The starting design is an 88-residue minibinder that lays its second and third helices against a mostly helical face of the group III truncated hemoglobin from Chitiniphilus.

Target sequence: MSSLAYAIGIDRIMAVIDDFIDVASQHPVMIALISRAPAATPWRQRLLAFWYAALDGESYRLAARNDEASLFNLVGSSEWRTLDEVLRGAIERNLPPYLARQWDRRLDSIGESIPG

Starting binder sequence: NEEEEELLKKIDEDDLEDLRDILKALRRSFERHREEQGEGGELSEEEEEKMLKYIFENGFKFFMWEFENEDEEVARKVFKKLFKKFVN

Backbone model:
């Protein structure tokens, strides 16, 4: 399986994450979600480690060190829907359409595979 | 030097673990891309140098992204030491 992480490149992945965090830090639902984690959580680093692995096809191994299990419990909720919308926006703003669609499909897979 | 030591004090074990994991992921993604292009098999010296350059350059981008307020030249020296430790 080809590496979507390589195709996108770490620069663009970091740009998506920075865009996501910038928007999320101003969104009441996302602020509440972030507040569930310890205050000094290095979200930029954690999100990059998670997404680089997920886009490389090694999904969830790096995420085990993040509070990802609690986020997965939000699938189907309004909080997950908001997270999904904000992230897709960041993806689509920072990537050419053919790469953005591939990342969006990985998000679809995560939303479908997580038990409630 | 003392600037390098100051930066090293800011790098905790979680930071080191994340850096190691990113460097491994960068190597793996390079290797998967190479295989997809039909270039599998043993790496030549030139290919190995290209791979190490890829891992170093992108790993350093991650390191500077994490420590964005630090002096770039100091960060490069610290990163180079960590790189040699993890990517050998």
């Amino acid at each position: 399986m080809s590496s979507l992480a390589y195709a996108i490149g770490i620069d663009r992945i970091m740009a998506v994450i920075d865009d996501f965090i910038d928007v999320a830090s101003q969104h009441p639902v996302m602020i509440a979600l972030i507040s569930r984690a310890p205050a000094a959580t290095p979200w930029r680093q954690r999100l990059l480690a998670f997404w680089y692995a997920a886009l490389d096809g090694e999904s969830y191994r790096l995420a085990a060190r993040n509070d990802e299990a609690s986020l997965f419990n939000l699938v189907g909720s309004s909080e997950w829907r908001t997270l999904d919308e904000v992230l897709r926006g960041a993806i689509e703003r920072n990537l050419p359409p053919y790469l953005a669609r591939q990342w969006d499909r990985r998000l679809d897979s995560i939303g479908e595979s997580i038990p409630g | 030097n003392e600037e390098e030591e100051e930066l090293l004090k800011k790098i905790d074990e979680d930071d080191l673990e994340d850096l190691r994991d990113i460097l491994k992921a960068l190597r793996r993604s390079f290797e998967r891309h190479r295989e997809e292009q039909g270039e599998g098999g043993e790496l030549s010296e030139e290919e190995e140098e290209k791979m190490l350059k890829y891992i170093f350059e992108n790993g350093f981008k991650f390191f500077m992204w994490e420590f964005e307020n630090e002096d770039e030249e100091v960060a490069r020296k610290v990163f180079k030491k960590l790189f040699k430790k993890f990517v050998n």

All structures and binding outcomes here are computed predictions, with no experiment behind them.

Along the binder's second helix, Asp14, Glu17, Asp18 and Asp21 form an acidic patch facing target Arg46 and Arg65. Binder Ala25, Leu26 and Ser29 gather around target Tyr52, and binder Arg28 and Arg32 meet the target's acidic Asp56 and Glu58. On the third helix, binder Trp65 rests against target Met14, Ile17, Asp18, Arg44 and Leu48.

The first candidate, containing Asp21 to Asn and Leu26 to Phe, is predicted to bind the target with unchanged tightness. Neutral Asn21 gives up the salt bridge to target Arg65 and only grazes it, while the larger Phe26 keeps target Tyr52 and also reaches Ile10. A loss and a gain on the second helix may cancel, or neither may matter much. The starting design remains the best design so far.

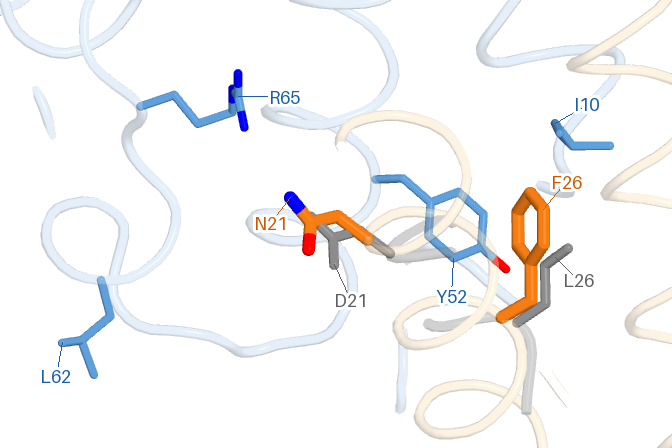
Binder Asp21 to Asn and Leu26 to Phe, with old side chains in gray, new ones in orange, and target Ile10, Tyr52, Leu62 and Arg65 in blue. Here and below, any dashes link polar atoms that lie close in one sampled model; only those that persist from model to model count as bonds in the text.

If Arg32 to Tyr is introduced on the second helix, the computed verdict for binding is no real change. Arginine forms salt bridges with target Asp56 and Glu58. Tyrosine instead lies against Ser3 and Asp56 and hydrogen bonds to Glu58, and binder Ser29 gains hydrogen bonds to target Ser3 and the Tyr6 backbone. These neutral contacts appear to make up for the lost charge. The substitution is not kept.

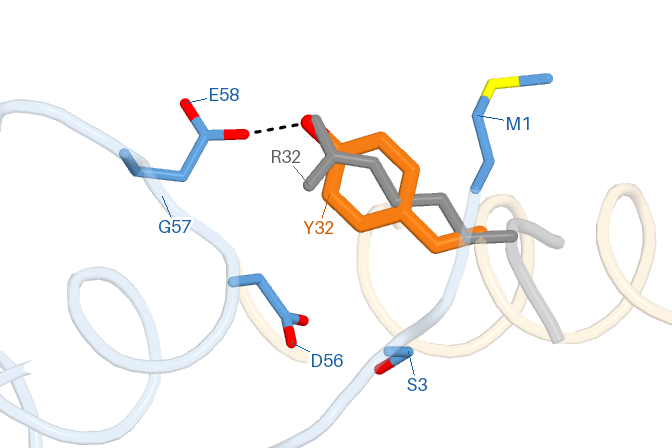
Binder Arg32 to Tyr beside target Ser3, Asp56 and Glu58.

As for Arg32 to Lys with Phe62 to Met, the binder ends up with better predicted binding. Lys32 keeps the salt bridge to target Glu58 and the hydrogen bond to the Asp56 backbone, loses the Asp56 salt bridge, and adds contact with Ser3. On the third helix, Met62 touches target Gln45 as well as Leu48, and binder Asp15 gains a hydrogen bond to Gln45. Flexible methionine may follow this surface better than a rigid ring, though neither substitution is tested alone. Both are carried forward.

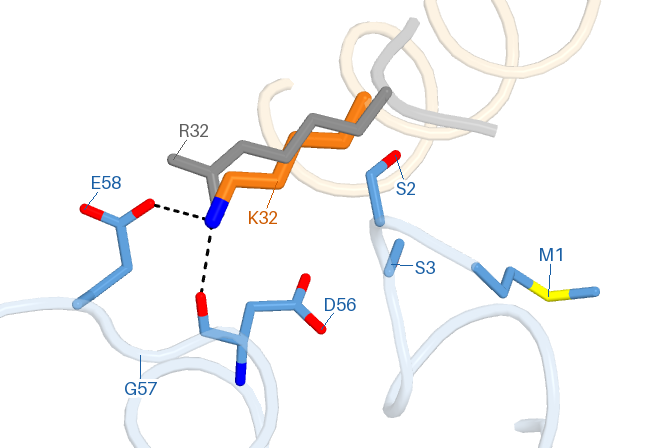
Binder Arg32 to Lys beside target Ser3, Asp56 and Glu58.

If Phe30 to Gly and Glu66 to Val are engineered into this binder, the target is expected to find it a far looser partner. Beforehand, Phe30 only brushes target Tyr6, and Glu66 rests on target Gln45. The candidate cannot be placed reliably on the target, so there are no new contacts to compare. Glycine and valine both favor helices less than the residues they replace, and may unsettle the second and third helices. The pair is dropped.

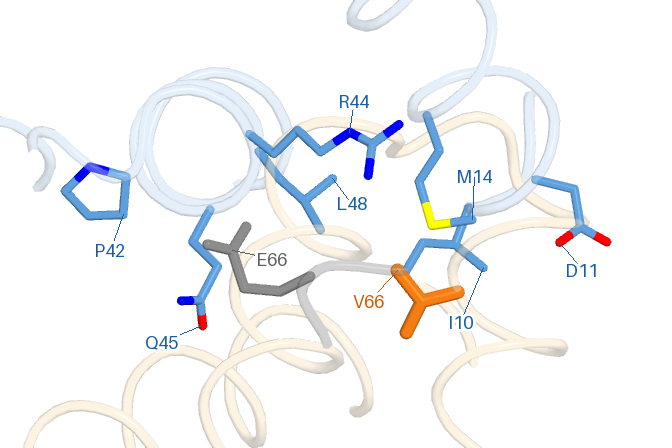
Binder Glu66 to Val, overlaid on the earlier design's pose, near target Pro42, Arg44, Gln45 and Leu48.

The sequence containing Asp14 to Glu is modelled as binding about as tightly as the best design so far. The longer acid preserves the salt bridge to target Arg46 but also comes near the like charge of target Glu68. Either acid seems able to serve this end of the second helix, and Asp14 stays.

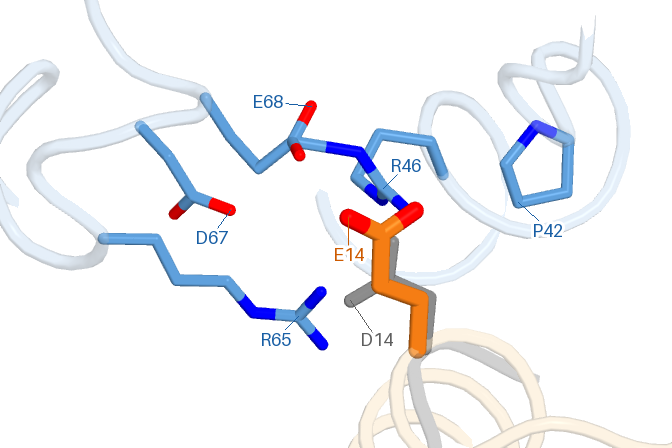
Binder Asp14 to Glu with target Arg46, Arg65 and Glu68.

If Glu17 to Tyr and His33 to Phe are introduced on the second helix, the predicted verdict is a large impairment. Tyr17 lies against target Arg65 but cannot reproduce the glutamate's salt bridge. Phe33 contacts target Tyr6 as histidine does, and binder Asp15 loses its hydrogen bond to target Gln45. The missing charge is a plausible cause, although the loss of histidine's polar ring could also contribute. Neither is kept.

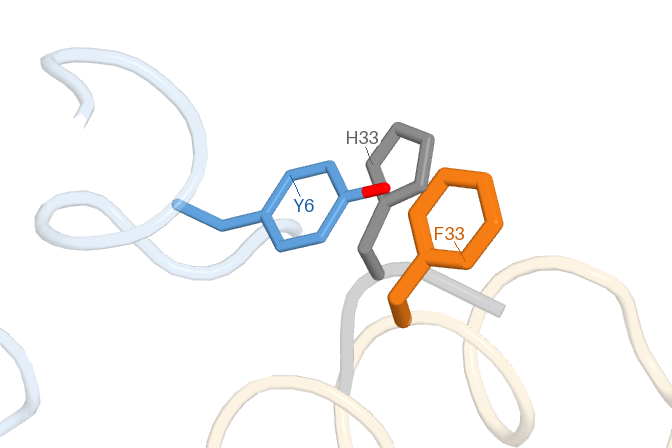
Binder His33 to Phe next to target Tyr6.

With Lys32 to Ser and Asn58 to Asp, the binder ends up binding worse in the prediction. Short Ser32 only skims target Met1 and Ser3, giving up the Glu58 salt bridge and the hydrogen bond to the Asp56 backbone. On the third helix, Asp58 still meets target Ile10, but now sets a charge against that hydrophobic side chain. Either effect could be costly, and both substitutions are discarded.

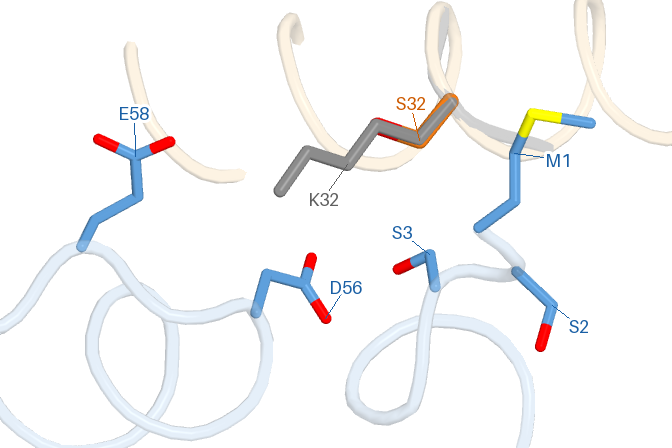
Binder Lys32 to Ser with target Met1, Ser3, Asp56 and Glu58.

If Phe30 to Trp is built in, the target is predicted to find the binder an essentially unchanged partner. Either ring makes only glancing contact with target Tyr6, so the extra bulk seems to find little to cover. A new backbone hydrogen bond between binder Asp15 and target Gln45 brings no evident benefit, and Phe30 is retained.

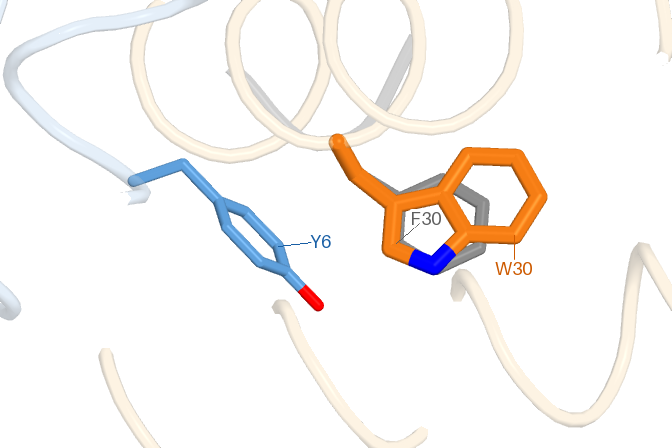
Binder Phe30 to Trp next to target Tyr6.

The candidate containing Glu17 to Tyr and Trp65 to Asn is computed to bind far more loosely. Asn65 keeps target Met14 and Arg44, including the backbone hydrogen bond, but no longer reaches target Ile17, Asp18 or Leu48. Tyr17 again forfeits the salt bridge to target Arg65, and binder Asp21 loses its own as binder Asp14 picks one up. Uncovering the hydrophobic patch probably hurts, but Tyr17 also appears in an earlier failure, so the blame cannot be divided. The pair is rejected.

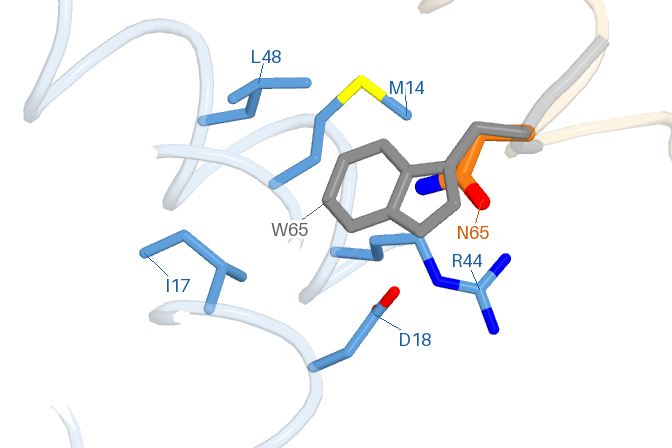
Binder Trp65 to Asn among target Met14, Ile17, Asp18, Arg44 and Leu48.

If Ile22 to Leu is introduced, the verdict for predicted binding is improvement. In the best design so far, this residue in the middle of the second helix touches target Leu48 and Ala49. Leucine keeps both and extends to Tyr52, although binder Asp15 loses its hydrogen bond to target Gln45. Moving the branch one carbon outward probably fits this hydrophobic surface better, and leucine also suits a helix. Leu22 is carried forward alongside Lys32 and Met62.

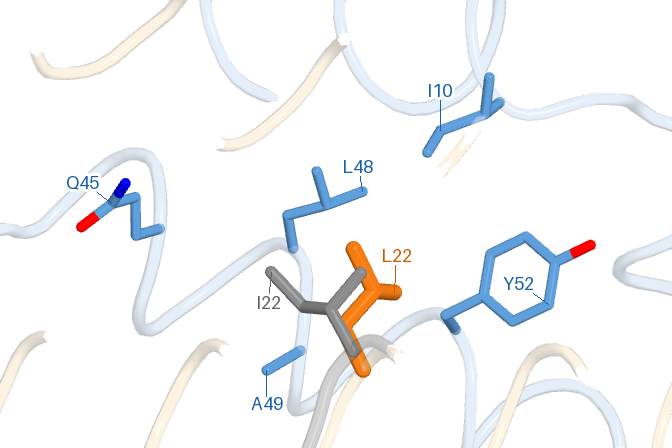
Binder Ile22 to Leu with target Leu48, Ala49 and Tyr52.

As for Asp18 to Ile, the binder is expected to bind about as well as before. Within the acidic patch, Asp18 now forms salt bridges with target Arg46 and Arg65. Isoleucine loses these, stays against Gln45 and Arg46, and adds Pro42. Nonpolar packing may offset the lost charge pairing. The substitution is set aside.

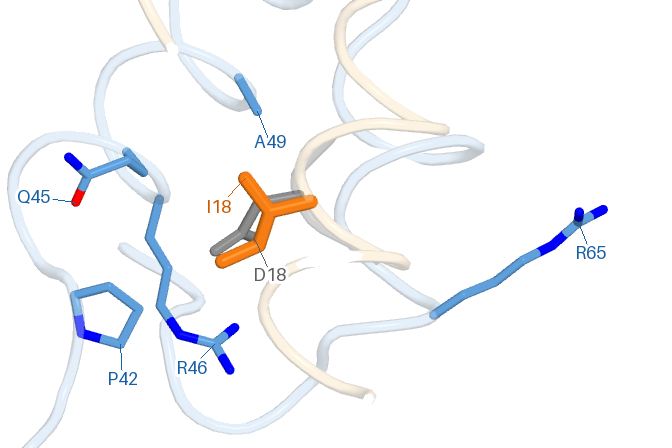
Binder Asp18 to Ile with target Pro42, Gln45, Arg46 and Arg65.

If Asp14 to Glu and Glu66 to Arg are engineered in together, the target is predicted to find the binder a tighter partner. Glu14 again pairs with target Arg46 while lying near target Glu68. Arg66 keeps target Gln45 and reaches Pro42. Binder Asp15 and Asp18 gain hydrogen bonds to Gln45 and binder Lys61 meets target Met14, while binder Leu22 leaves target Leu48 and binder Ser29 loses its bond to target Ser3. Glu14 alone makes little difference in an earlier design, which points to Arg66 or the combination. This becomes the best design so far.

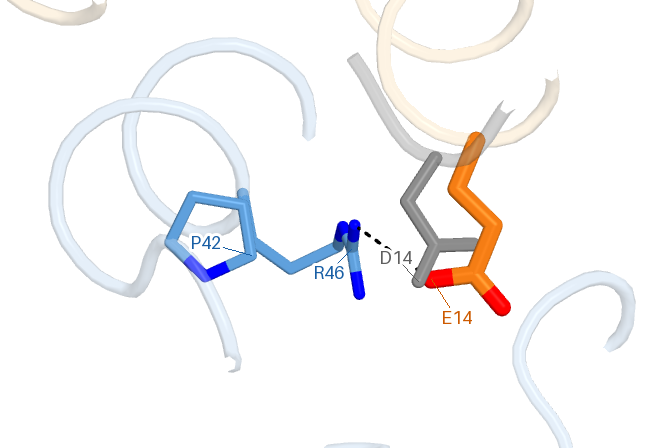
Binder Asp14 to Glu with target Pro42 and Arg46.

The sequence containing Arg34 to Trp and Glu36 to Ser binds with much the same modelled tightness. Both sit toward the far end of the second helix. Position 34 has no lasting contact with the target as either residue, and Ser36 touches target Ser2 as glutamate does. This edge of the interface seems tolerant, and neither substitution is adopted.

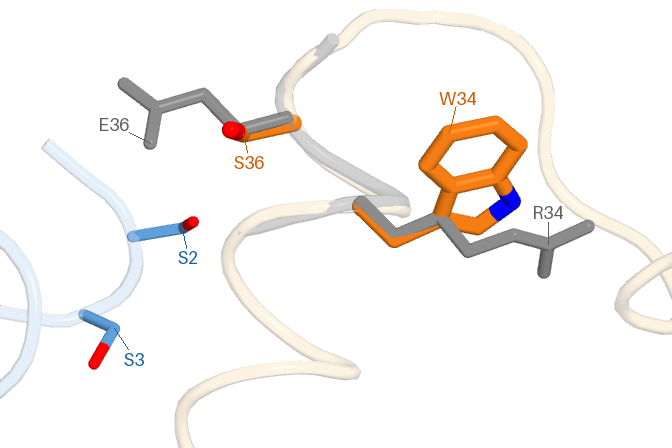
Binder Arg34 to Trp and Glu36 to Ser, with target Ser2 and Ser3.

If Asp18 to Ile and Leu26 to Ala are introduced, the computed verdict is no appreciable change. Ile18 stays against target Gln45 and Arg46 without the aspartate's hydrogen bond or salt bridges, and even small Ala26 still contacts target Tyr52. A hydrogen bond to Tyr52 passes from binder Ser29 to binder Asn58, and such adjustments may cushion the losses. Asp18 and Leu26 remain.

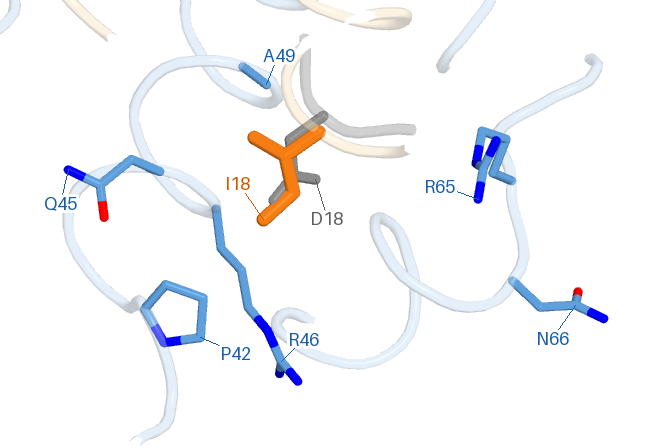
Binder Asp18 to Ile near target Pro42, Gln45, Arg46 and Arg65.

As for Asp18 to Gly with Trp65 to Lys, the binder ends up with far worse predicted binding. Gly18 hardly reaches target Gln45 and Ala49 and makes no salt bridges. Lys65 pairs with target Asp18 and touches Arg44, but abandons target Met14, Ile17 and Leu48. A salt bridge is probably a poor exchange for the broad tryptophan ring, though glycine may also weaken the second helix. Both are dropped.

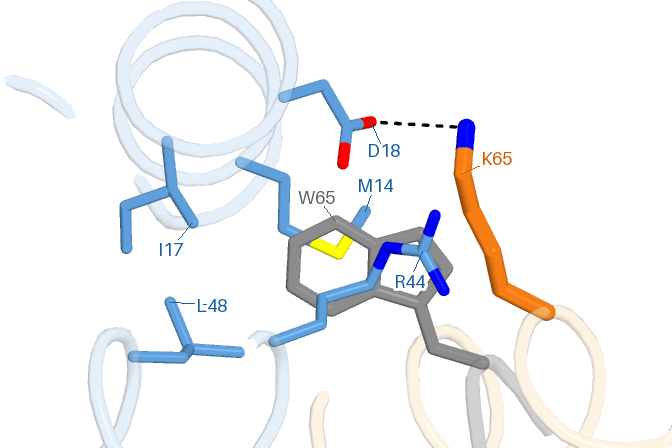
Binder Trp65 to Lys among target Met14, Ile17, Asp18, Arg44 and Leu48.

If Asp18 to Ile alone is built into the best design so far, the target is expected to find it a largely unchanged partner. The salt bridges to target Arg46 and Arg65 disappear, as do hydrogen bonds to Gln45. Meanwhile binder Glu14 gains target Pro42, and binder Leu22 regains target Leu48. The charge at binder position 18 seems dispensable when another side chain keeps the packing. The substitution is not kept.

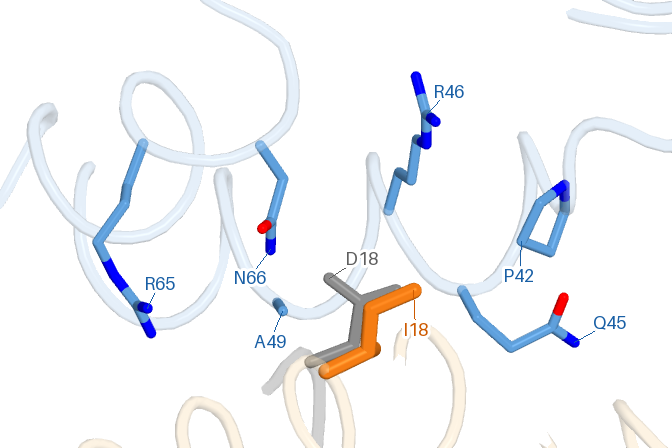
Binder Asp18 to Ile beside target Gln45, Arg46, Ala49 and Arg65.

The best design overall carries Asp14 to Glu, Ile22 to Leu, Arg32 to Lys, Phe62 to Met and Glu66 to Arg. It is predicted to bind far better than the starting design, and its interface is modelled with confidence.

Final binder sequence: NEEEEELLKKIDEEDLEDLRDLLKALRRSFEKHREEQGEGGELSEEEEEKMLKYIFENGFKMFMWRFENEDEEVARKVFKKLFKKFVN

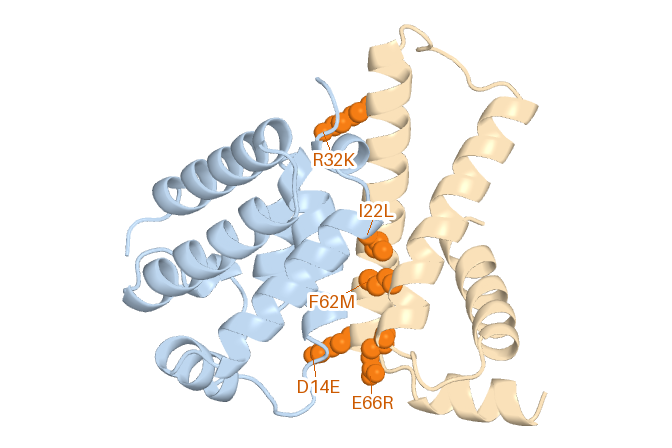
The final complex, with the target in pale blue, the binder in pale orange, and side chains that differ from the start as orange spheres.

For this target, the predictions favor a hydrophobic center flanked by complementary charges. In the center, they favor a large aromatic residue, Trp65, over target Met14, Ile17 and Leu48, and leucine over isoleucine at binder position 22, beside target Tyr52. Long, flexible Met62 and Arg66 suit the surface around target Gln45, although each is tested only with a partner substitution. On one flank, binder acids at 14 and 17 face target Arg46 and Arg65. On the other, binder position 32 appears to need a side chain long enough to reach target Asp56 and Glu58, with a tip that can donate a hydrogen bond.

Binder positions 18, 21, 26, 30, 34 and 36 each accept some variation without predicted gain. The substitutions to avoid, all inferred from paired changes, are those that put glycine in the second helix or valine at 66, replace Trp65 with a polar residue, trade Glu17 and His33 for tyrosine and phenylalanine, or shorten position 32 to serine while placing an acid against target Ile10.